The target is a stress-response A/B barrel domain-containing protein from Atheliaceae.

Target sequence: MTIYHILLIKFKPEATAEQRQDWVTRLIQLGKTIPAVKAVNTGKKIAGTYDKGWDEGAVLLFDNAEGLQEYLPHADHLAFIAQGSEIVIDGTVFDIDTSES

Starting nanobody, numbered sequentially rather than by an antibody scheme: QVQLVESGGGLVQAGGSLRLSCAASGLDIVSYATGWFRQAPGKEREFVAAINYLNSKEYADSVKGRFTISRDNSKNTQYLQMNSLKPEDTAVYYCAAGVGQYLRRPESYDYWGQGTQVTVSS

The two are predicted to dock like this:
């Protein structure tokens, strides 16, 4: 069973392409340094009128809710959030547990 | 060790303004969801406002348009600007920080301040 941790964010308008790419690179790095993070799925945004202005999105995969709970307070995750605070001005998370009800 | 300390409470006439501060030590508030709750005598603690760890803001309907939550990262401090105060806003206001994802739920917050009294006279 897998948890989909779905993330959408907005960058401040002044954020450069390099800063935006650096944010994505650091997010991917969490999958390498935090054992509970089983995958980080990211890619190039396909622009559309239904995106509500979100600039970037990703899906992080966990085996279960315990893995997600290990991730949230993990020092690498907290450091990633603090580093991103310079350019991230809005965001939301939507979690899906693919196990049956 | 983490400590959250509220200040800025007091007595104010209806229609007035107050600004609450919550100074944090032992954690970097920009890494956390942070928020404000309040509790009036004889009532349950209720959600007022929060900022998630992606800087999205949320407000209780009863304060929307009157209260503004913000953070000053250089001072490791969050603020609640309270305008157009009403007697119904009278409560002890608590600062909170945590990693939970349900901002309106007290259970999402791991750290709490001692509270500051706000009294709004008619």
């Amino acid at each position: 069973m897998t948890i989909y941790h779905i993330l959408l964010i907005k960058f401040k308008p002044e954020a450069t392409a390099e800063q935006r790419q650096d944010w994505v690179t650091r997010l991917i790095q969490l999958g390498k340094t935090i054992p509970a993070v089983k995958a980080v799925n990211t890619g190039k945004k396909i622009a559309g009128t239904y995106d509500k202005g979100w600039d970037e999105g990703a899906v992080l995969l966990f085996d279960n809710a315990e893995g997600l709970q290990e991730y949230l307070p993990h020092a690498d995750h907290l450091a990633f959030i603090a580093q991103g605070s310079e350019i991230v001005i809005d965001g939301t998370v939507f979690d899906i547990d693919t196990s049956e009800s | 060790q983490v400590q959250l300390v509220e200040s800025g409470g007091g007595l104010v006439q209806a229609g007035g303004s107050l600004r609450l501060s919550c100074a944090a030590s032992g954690l970097d508030i920009v890494s956390y969801a942070t928020g404000w709750f309040r509790q009036a005598p004889g009532k349950e603690r209720e959600f007022v406002a929060a900022i998630n760890y992606l800087n999205s803001k949320e407000y209780a309907d009863s304060v929307k348009g009157r209260f503004t939550i913000s953070r000053d990262n250089s001072k490791n401090t969050q603020y609640l600007q309270m305008n157009s105060l009403k007697p119904e806003d009278t409560a002890v206001y608590y600062c909170a920080a945590g990693v939970g994802q349900y901002l309106r739920r007290p259970e999402s917050y791991d750290y709490w301040g001692q509270g500051t009294q706000v009294t709004v006279s008619s």

Every structure and binding outcome here is a computed prediction, untested by experiment.

## Mutant 1: S31->F/Y32->H

In the binder's CDR1, S31 and Y32 both rest against L78 on a target helix, and S31 also hydrogen-bonds to its backbone. The predicted call for S31->F/Y32->H is sharply reduced binding. No reliable pose emerges, so contacts cannot explain the loss, though phenylalanine may be too bulky this close to the helix.

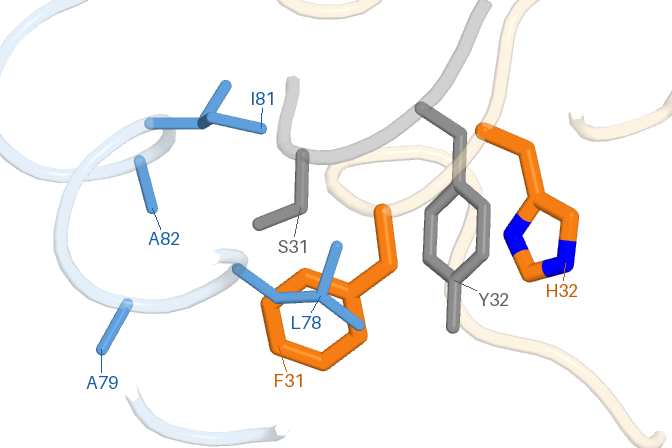
S31->F/Y32->H near target L78, A79, I81 and A82, with old side chains gray, new ones orange and target residues blue. Here and below, any dashes link polar atoms that lie close in one sampled model; the description keeps to bonds found in a majority of the models.

## Mutant 2: Y32->R/Y53->K

Binder Y32 contacts target L78, while Y53 in CDR2 contacts target I81. Grafting Y32->R/Y53->K onto the parent sequence greatly loosens its predicted grip. The binder cannot be placed with confidence, plausibly because charged side chains are poor partners for leucine and isoleucine.

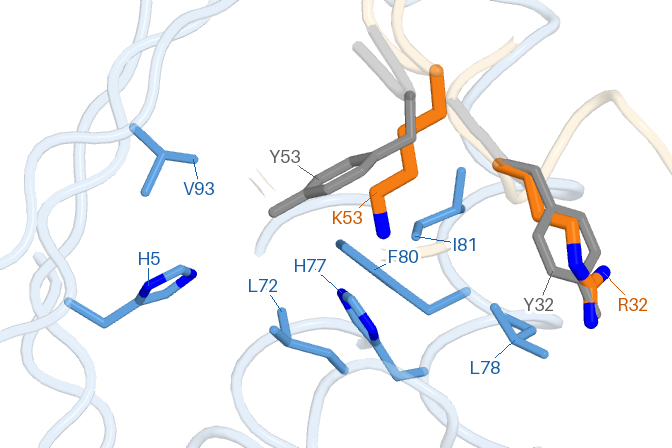
Y32->R/Y53->K laid onto the parent's pose, near target L72, H77, L78 and I81.

## Mutant 3: S31->H/S56->G

Binder S31 hydrogen-bonds to the backbone of target L78, and S56 in CDR2 to D90 on a target strand. If we introduce S31->H/S56->G, we can expect looser binding. H31 keeps the serine's contacts, but binder V30, Y32 and L54 lose their packing against target S85, L78 and L7, respectively. This pair alone cannot tell us which edit is responsible.

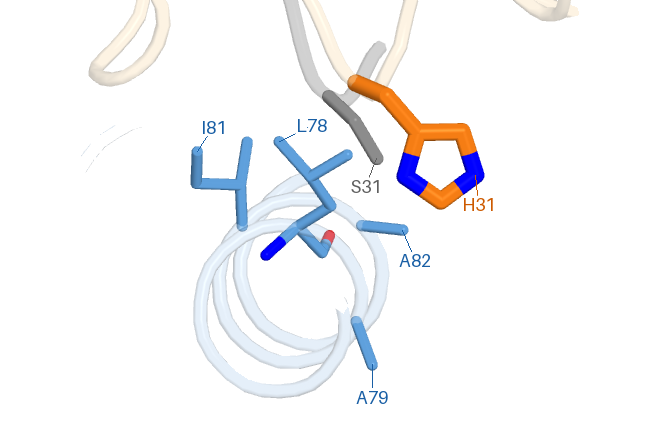
S31->H beside target L78, A79, I81 and A82.

## Mutant 4: S56->G

This edit on its own removes the binder hydroxyl that bonds to target D90. If the binder undergoes S56->G, its complex is predicted to form more readily, and this becomes the parent sequence.

G56 only grazes target D90 and G91, and binder Y32 and L54 lose some packing, so contacts do not explain the gain. Glycine may let CDR2 bend more comfortably against the strand. The comparison also points to S31->H as the liability in mutant 3.

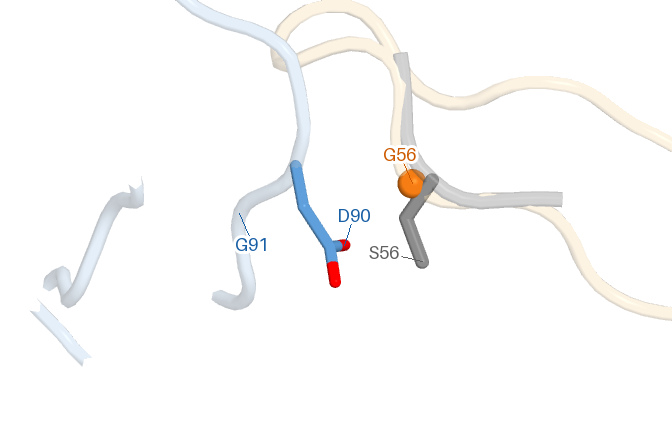
S56->G beside target D90 and G91.

## Mutant 5: S31->G/Y53->W

In the new parent sequence, S31 still holds target L78, and binder Y53 lies against target L72, H77 and I81. By prediction, S31->G/Y53->W probably impairs binding severely. G31 loses the hydrogen bond and hardly reaches the helix, while W53 keeps target H77 and I81 but trades L72 for V93. Either the missing side chain or the larger ring could be at fault.

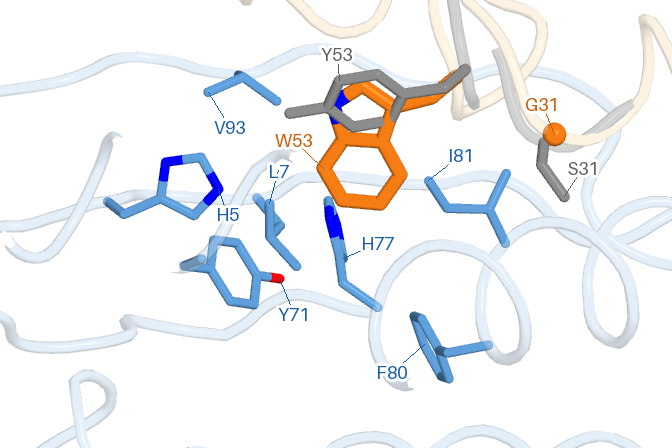
S31->G/Y53->W with target residues including H77, F80, I81 and V93.

## Mutant 6: L54->I/G56->F

Binder L54 nestles against target I9 and G91 and pairs backbone to backbone with D90 and G91, which binder G56 just skims. The binder carrying L54->I/G56->F falls far short of the parent sequence in predicted binding. It has no dependable pose. Isoleucine's branch near the backbone, or a ring replacing glycine, could disturb the close approach that strand pairing needs.

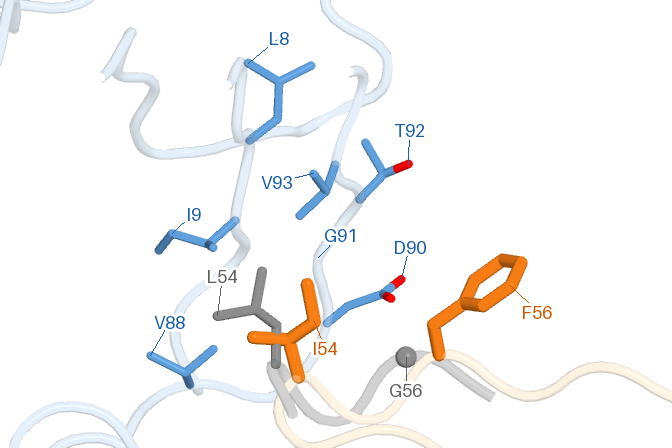
L54->I/G56->F near target I9, D90, G91 and T92.

## Mutant 7: Y32->V/Y53->H

Binder Y32 now only brushes target L78, whereas binder Y53 covers target L72, H77 and I81. For Y32->V/Y53->H, the prediction is reduced binding. V32 makes no lasting contact, and H53 retains only target I81. Binder S31 also loses its hydrogen bond, and V30 its contact with target A82. The smaller side chains likely cover the helical surface less well.

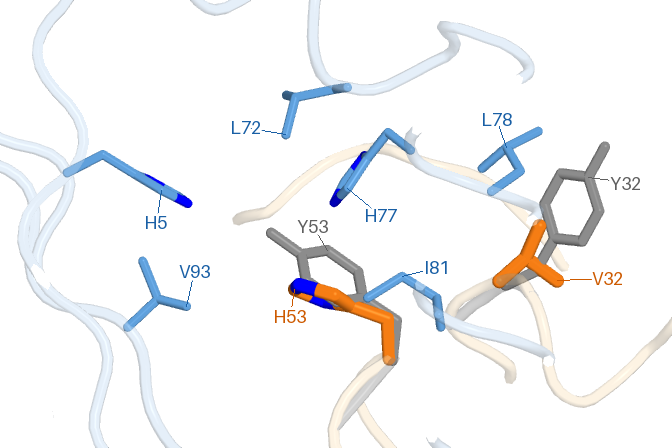
Y32->V/Y53->H near target L72, H77, L78 and I81.

## Mutant 8: L54->D/G56->R

Binder L54 meets target I9 and G91, with binder G56 at the edge of target D90. Putting L54->D/G56->R into the parent sequence is predicted to weaken its hold drastically. No trustworthy pose results. Although arginine could in principle pair with D90, its bulk, or the cost of burying aspartate beside I9, may outweigh that attraction.

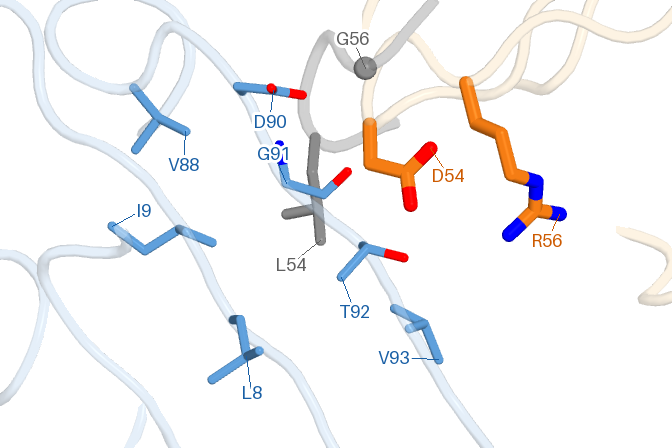
L54->D/G56->R near target I9, V88, D90 and G91.

## Mutant 9: N52->F/V99->S

Binder N52 in CDR2 hydrogen-bonds to the backbone of target G91, and V99 in CDR3 sits against target L72 and P73. If we introduce N52->F/V99->S, the modelled result is much looser binding. The pose is uncertain, and either edit could matter: phenylalanine cannot make asparagine's hydrogen bond, and serine offers little nonpolar surface.

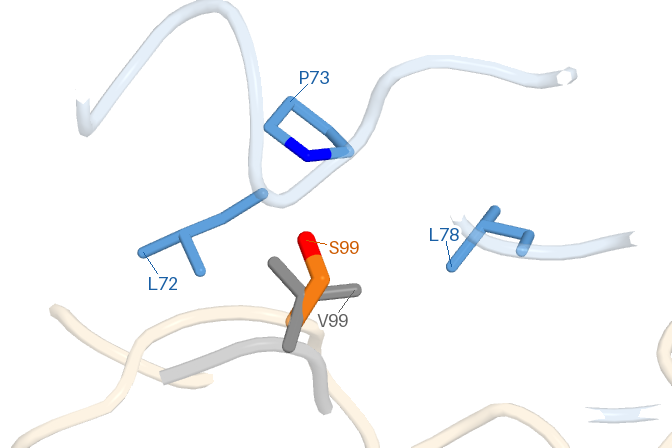
V99->S beside target L72, P73 and L78.

## Mutant 10: D28->E/G56->L

Binder D28 in CDR1 lightly touches target A82, as binder G56 does target D90 and G91. With D28->E/G56->L, the complex is expected to form far less readily. E28 stays marginal, and L56 finds no consistent partner. Binder N52 loses its bond to target G91, while binder Y53 and L54 lose target H77 and I9, respectively. These losses all fall in CDR2, suggesting that the new leucine shifts the loop, though its effect is not isolated.

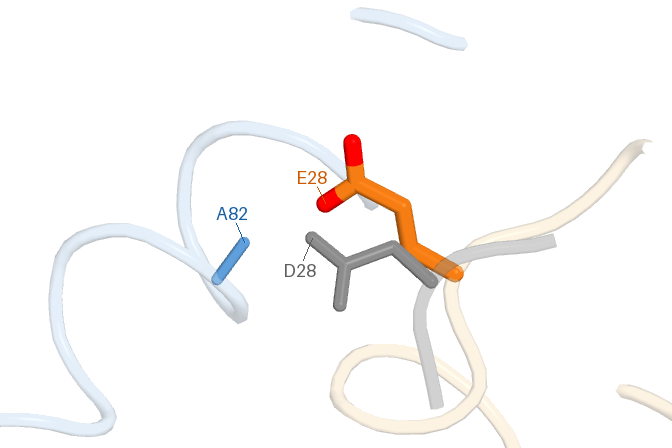
D28->E beside target A82.

## Mutant 11: V30->A/N55->G

Binder V30 in CDR1 contacts target A82, while N55 in CDR2 leans on target I89 and hydrogen-bonds to the backbone of V88. According to the prediction, V30->A/N55->G probably improves binding, and both edits join the parent sequence.

A30 still reaches A82, and binder Y32 regains its packing with target L78. G55 makes only glancing contact with target I89 and D90, and binder L54 loses its backbone bond to target G91. A closer fit at the helix or a more relaxed CDR2 turn may repay these losses, but neither edit can be credited alone.

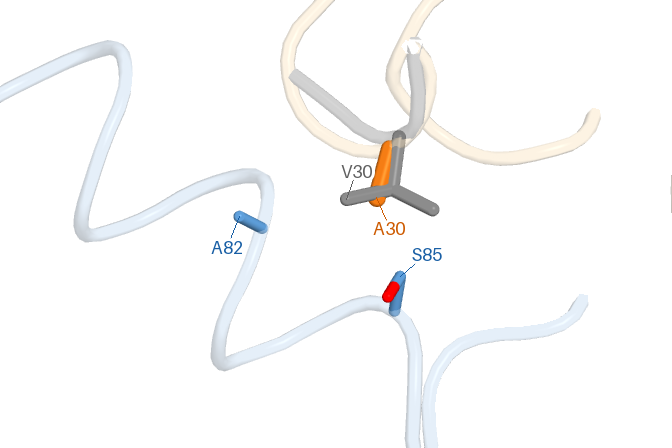
V30->A beside target A82 and S85.

## Mutant 12: Y32->M/Y53->T

Binder Y32 again rests on target L78, and binder Y53 on target L72, H77 and I81. Carrying Y32->M/Y53->T, the binder underperforms the parent sequence in modelled binding. M32 merely brushes I81, T53 packs against I81 alone, and binder S31 loses its hydrogen bond. As in mutant 7, the replacements seem to leave too much of the helical patch uncovered.

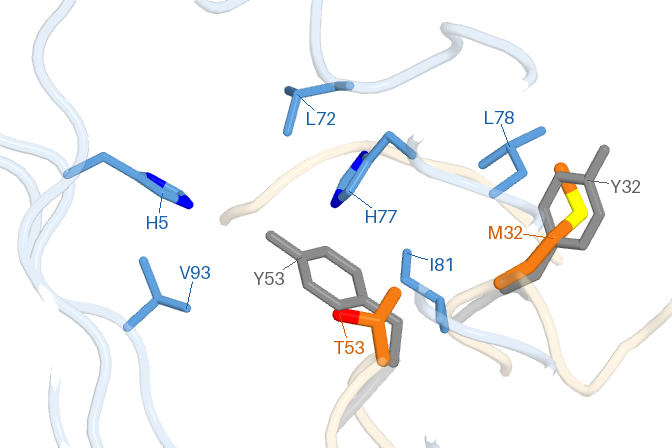
Y32->M/Y53->T near target L72, H77, L78 and I81.

## Mutant 13: Y53->K/V99->D

Binder Y53 and V99 share target L72, with the tyrosine also reaching H77 and I81 and the valine reaching P73. The computed verdict on Y53->K/V99->D is greatly reduced binding. No convincing pose is found. Both edits bring charge to a largely nonpolar patch, where shedding water is likely to be costly.

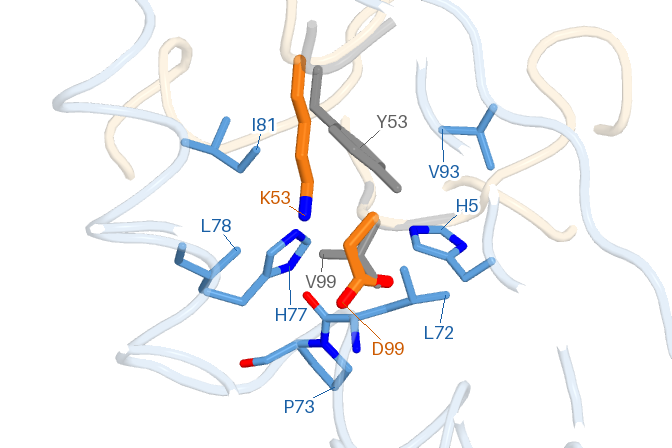
Y53->K/V99->D laid onto the parent's pose, near target L72, P73, H77 and I81.

## Mutant 14: S31->A

Binder S31 both packs against target L78 and hydrogen-bonds to its backbone. Grafting S31->A onto the parent sequence leaves its predicted grip about unchanged, so the edit is not adopted here. A31 gives up the bond but keeps the packing, which suggests that the hydroxyl is dispensable.

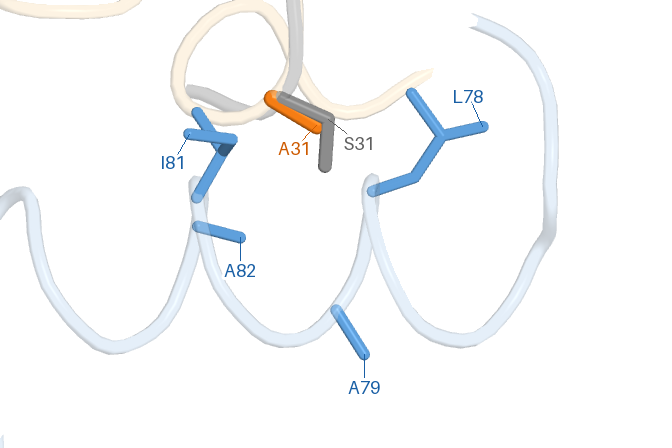
S31->A beside target L78, A79, I81 and A82.

## Mutant 15: S31->A/Y53->M

The parent sequence still has S31 on target L78, and its Y53 on target L72, H77 and I81. If we introduce S31->A/Y53->M, we see tighter predicted binding, and both edits are carried forward.

A31 keeps target L78, and M53 contacts target H77 and I81 but not L72. Since S31->A alone is neutral, the gain probably comes from methionine, at least alongside A31. Its flexible, nonpolar chain may fit the helix better than a rigid ring does.

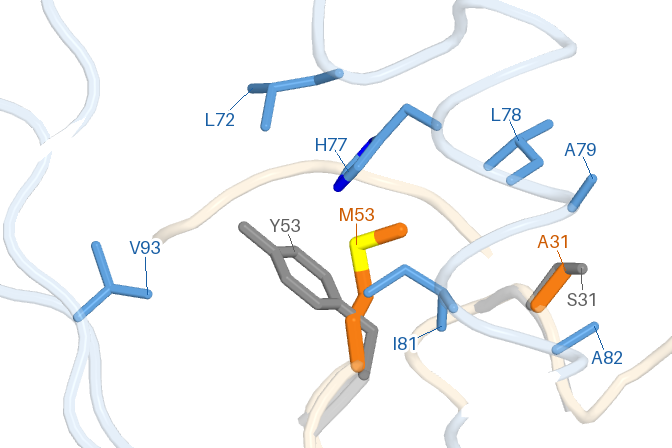
S31->A/Y53->M near target L72, H77, L78 and I81.

## Mutant 16: L54->I/G56->Y

Binder L54 contacts target I9 and G91 and keeps a backbone bond to D90, while binder G56 skirts D90 and G91. If the binder undergoes L54->I/G56->Y, the complex is predicted to form much less readily. There is no reliable pose to inspect. The result echoes mutant 6, but again cannot separate isoleucine's shape from the ring's bulk.

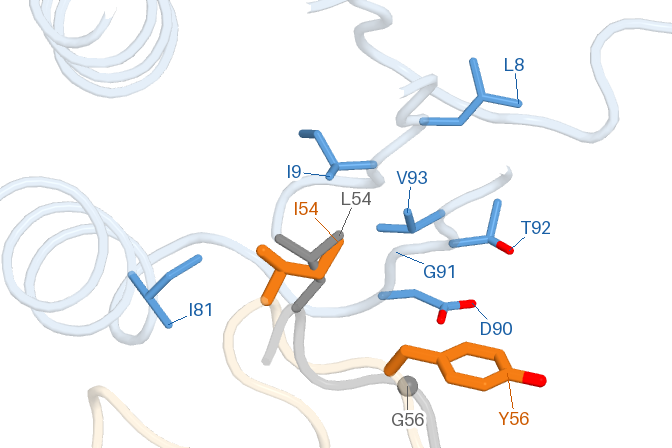
L54->I/G56->Y near target I9, D90, G91 and T92.

## Mutant 17: V99->T

Binder V99 lies against target L72 and P73. V99->T probably makes little difference to predicted binding, and the parent sequence keeps valine. T99 preserves the same contacts, likely because threonine has nearly the same branched shape.

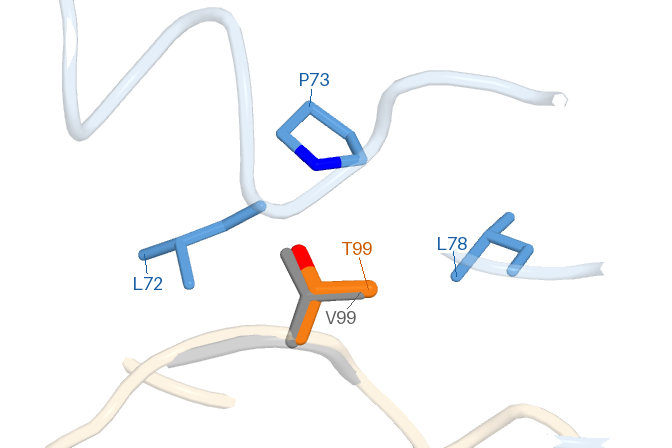
V99->T beside target L72, P73 and L78.

## Mutant 18: E58->D

Binder E58 in CDR2 has no persistent contact with the target. The binder carrying E58->D roughly matches the parent sequence in computed binding, and the edit is left out. D58 is just as uninvolved, which may explain the indifference. Binder L54 recovers its backbone bond to target G91, without evident benefit.

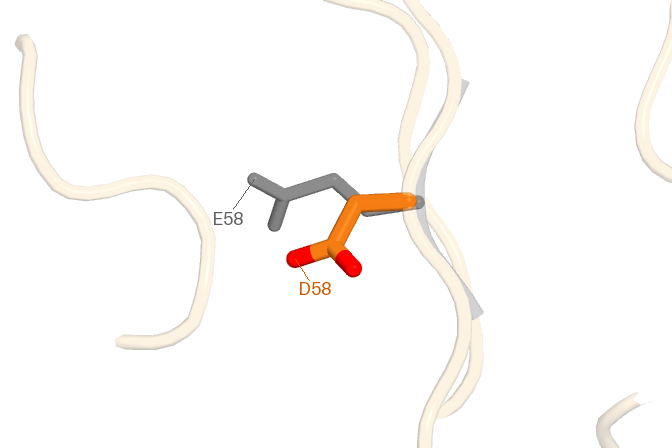
E58->D, with no target residue close enough to be drawn.

## The resulting design and what the target favors

The best design overall is mutant 15, which carries V30->A/S31->A/Y53->M/N55->G/S56->G. It is predicted to bind far better than the starting nanobody, with a confidently modelled interface.

Final sequence: QVQLVESGGGLVQAGGSLRLSCAASGLDIAAYATGWFRQAPGKEREFVAAINMLGGKEYADSVKGRFTISRDNSKNTQYLQMNSLKPEDTAVYYCAAGVGQYLRRPESYDYWGQGTQVTVSS

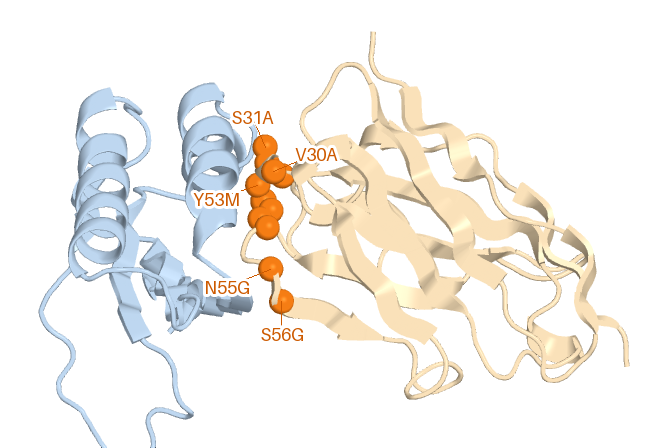
The whole final complex, with the target pale blue, the binder pale orange and side chains that differ from the start as orange spheres.

On the target's helical surface, the predictions favor nonpolar side chains of a fitting size. Small residues suit binder positions 30 and 31, against target A82 and L78, with alanine or serine serving at 31. Binder Y32 also covers L78, and methionine is the best residue tried at 53, against target H77 and I81. At binder position 99, valine or threonine fits target L72 and P73. Binder Q101 contacts target L72 and hydrogen-bonds to D95, and the binder's framework N73 bonds to target S85, though neither position is tested by an edit.

At the target's strands, the predictions favor keeping binder N52 for its bond to the backbone of target G91, and binder L54 for packing with target I9 and G91 and backbone pairing with D90. Glycines follow at 55 and 56, with the clearest evidence at 56, where giving up a hydrogen bond improves predicted binding.

The predictions argue against charge at binder positions 32, 53, 54 and 99, bulky side chains at 31 and 56, and replacing Y32, N52 or L54. Most of these warnings come from paired edits, so they apply more firmly to the combinations than to any single residue.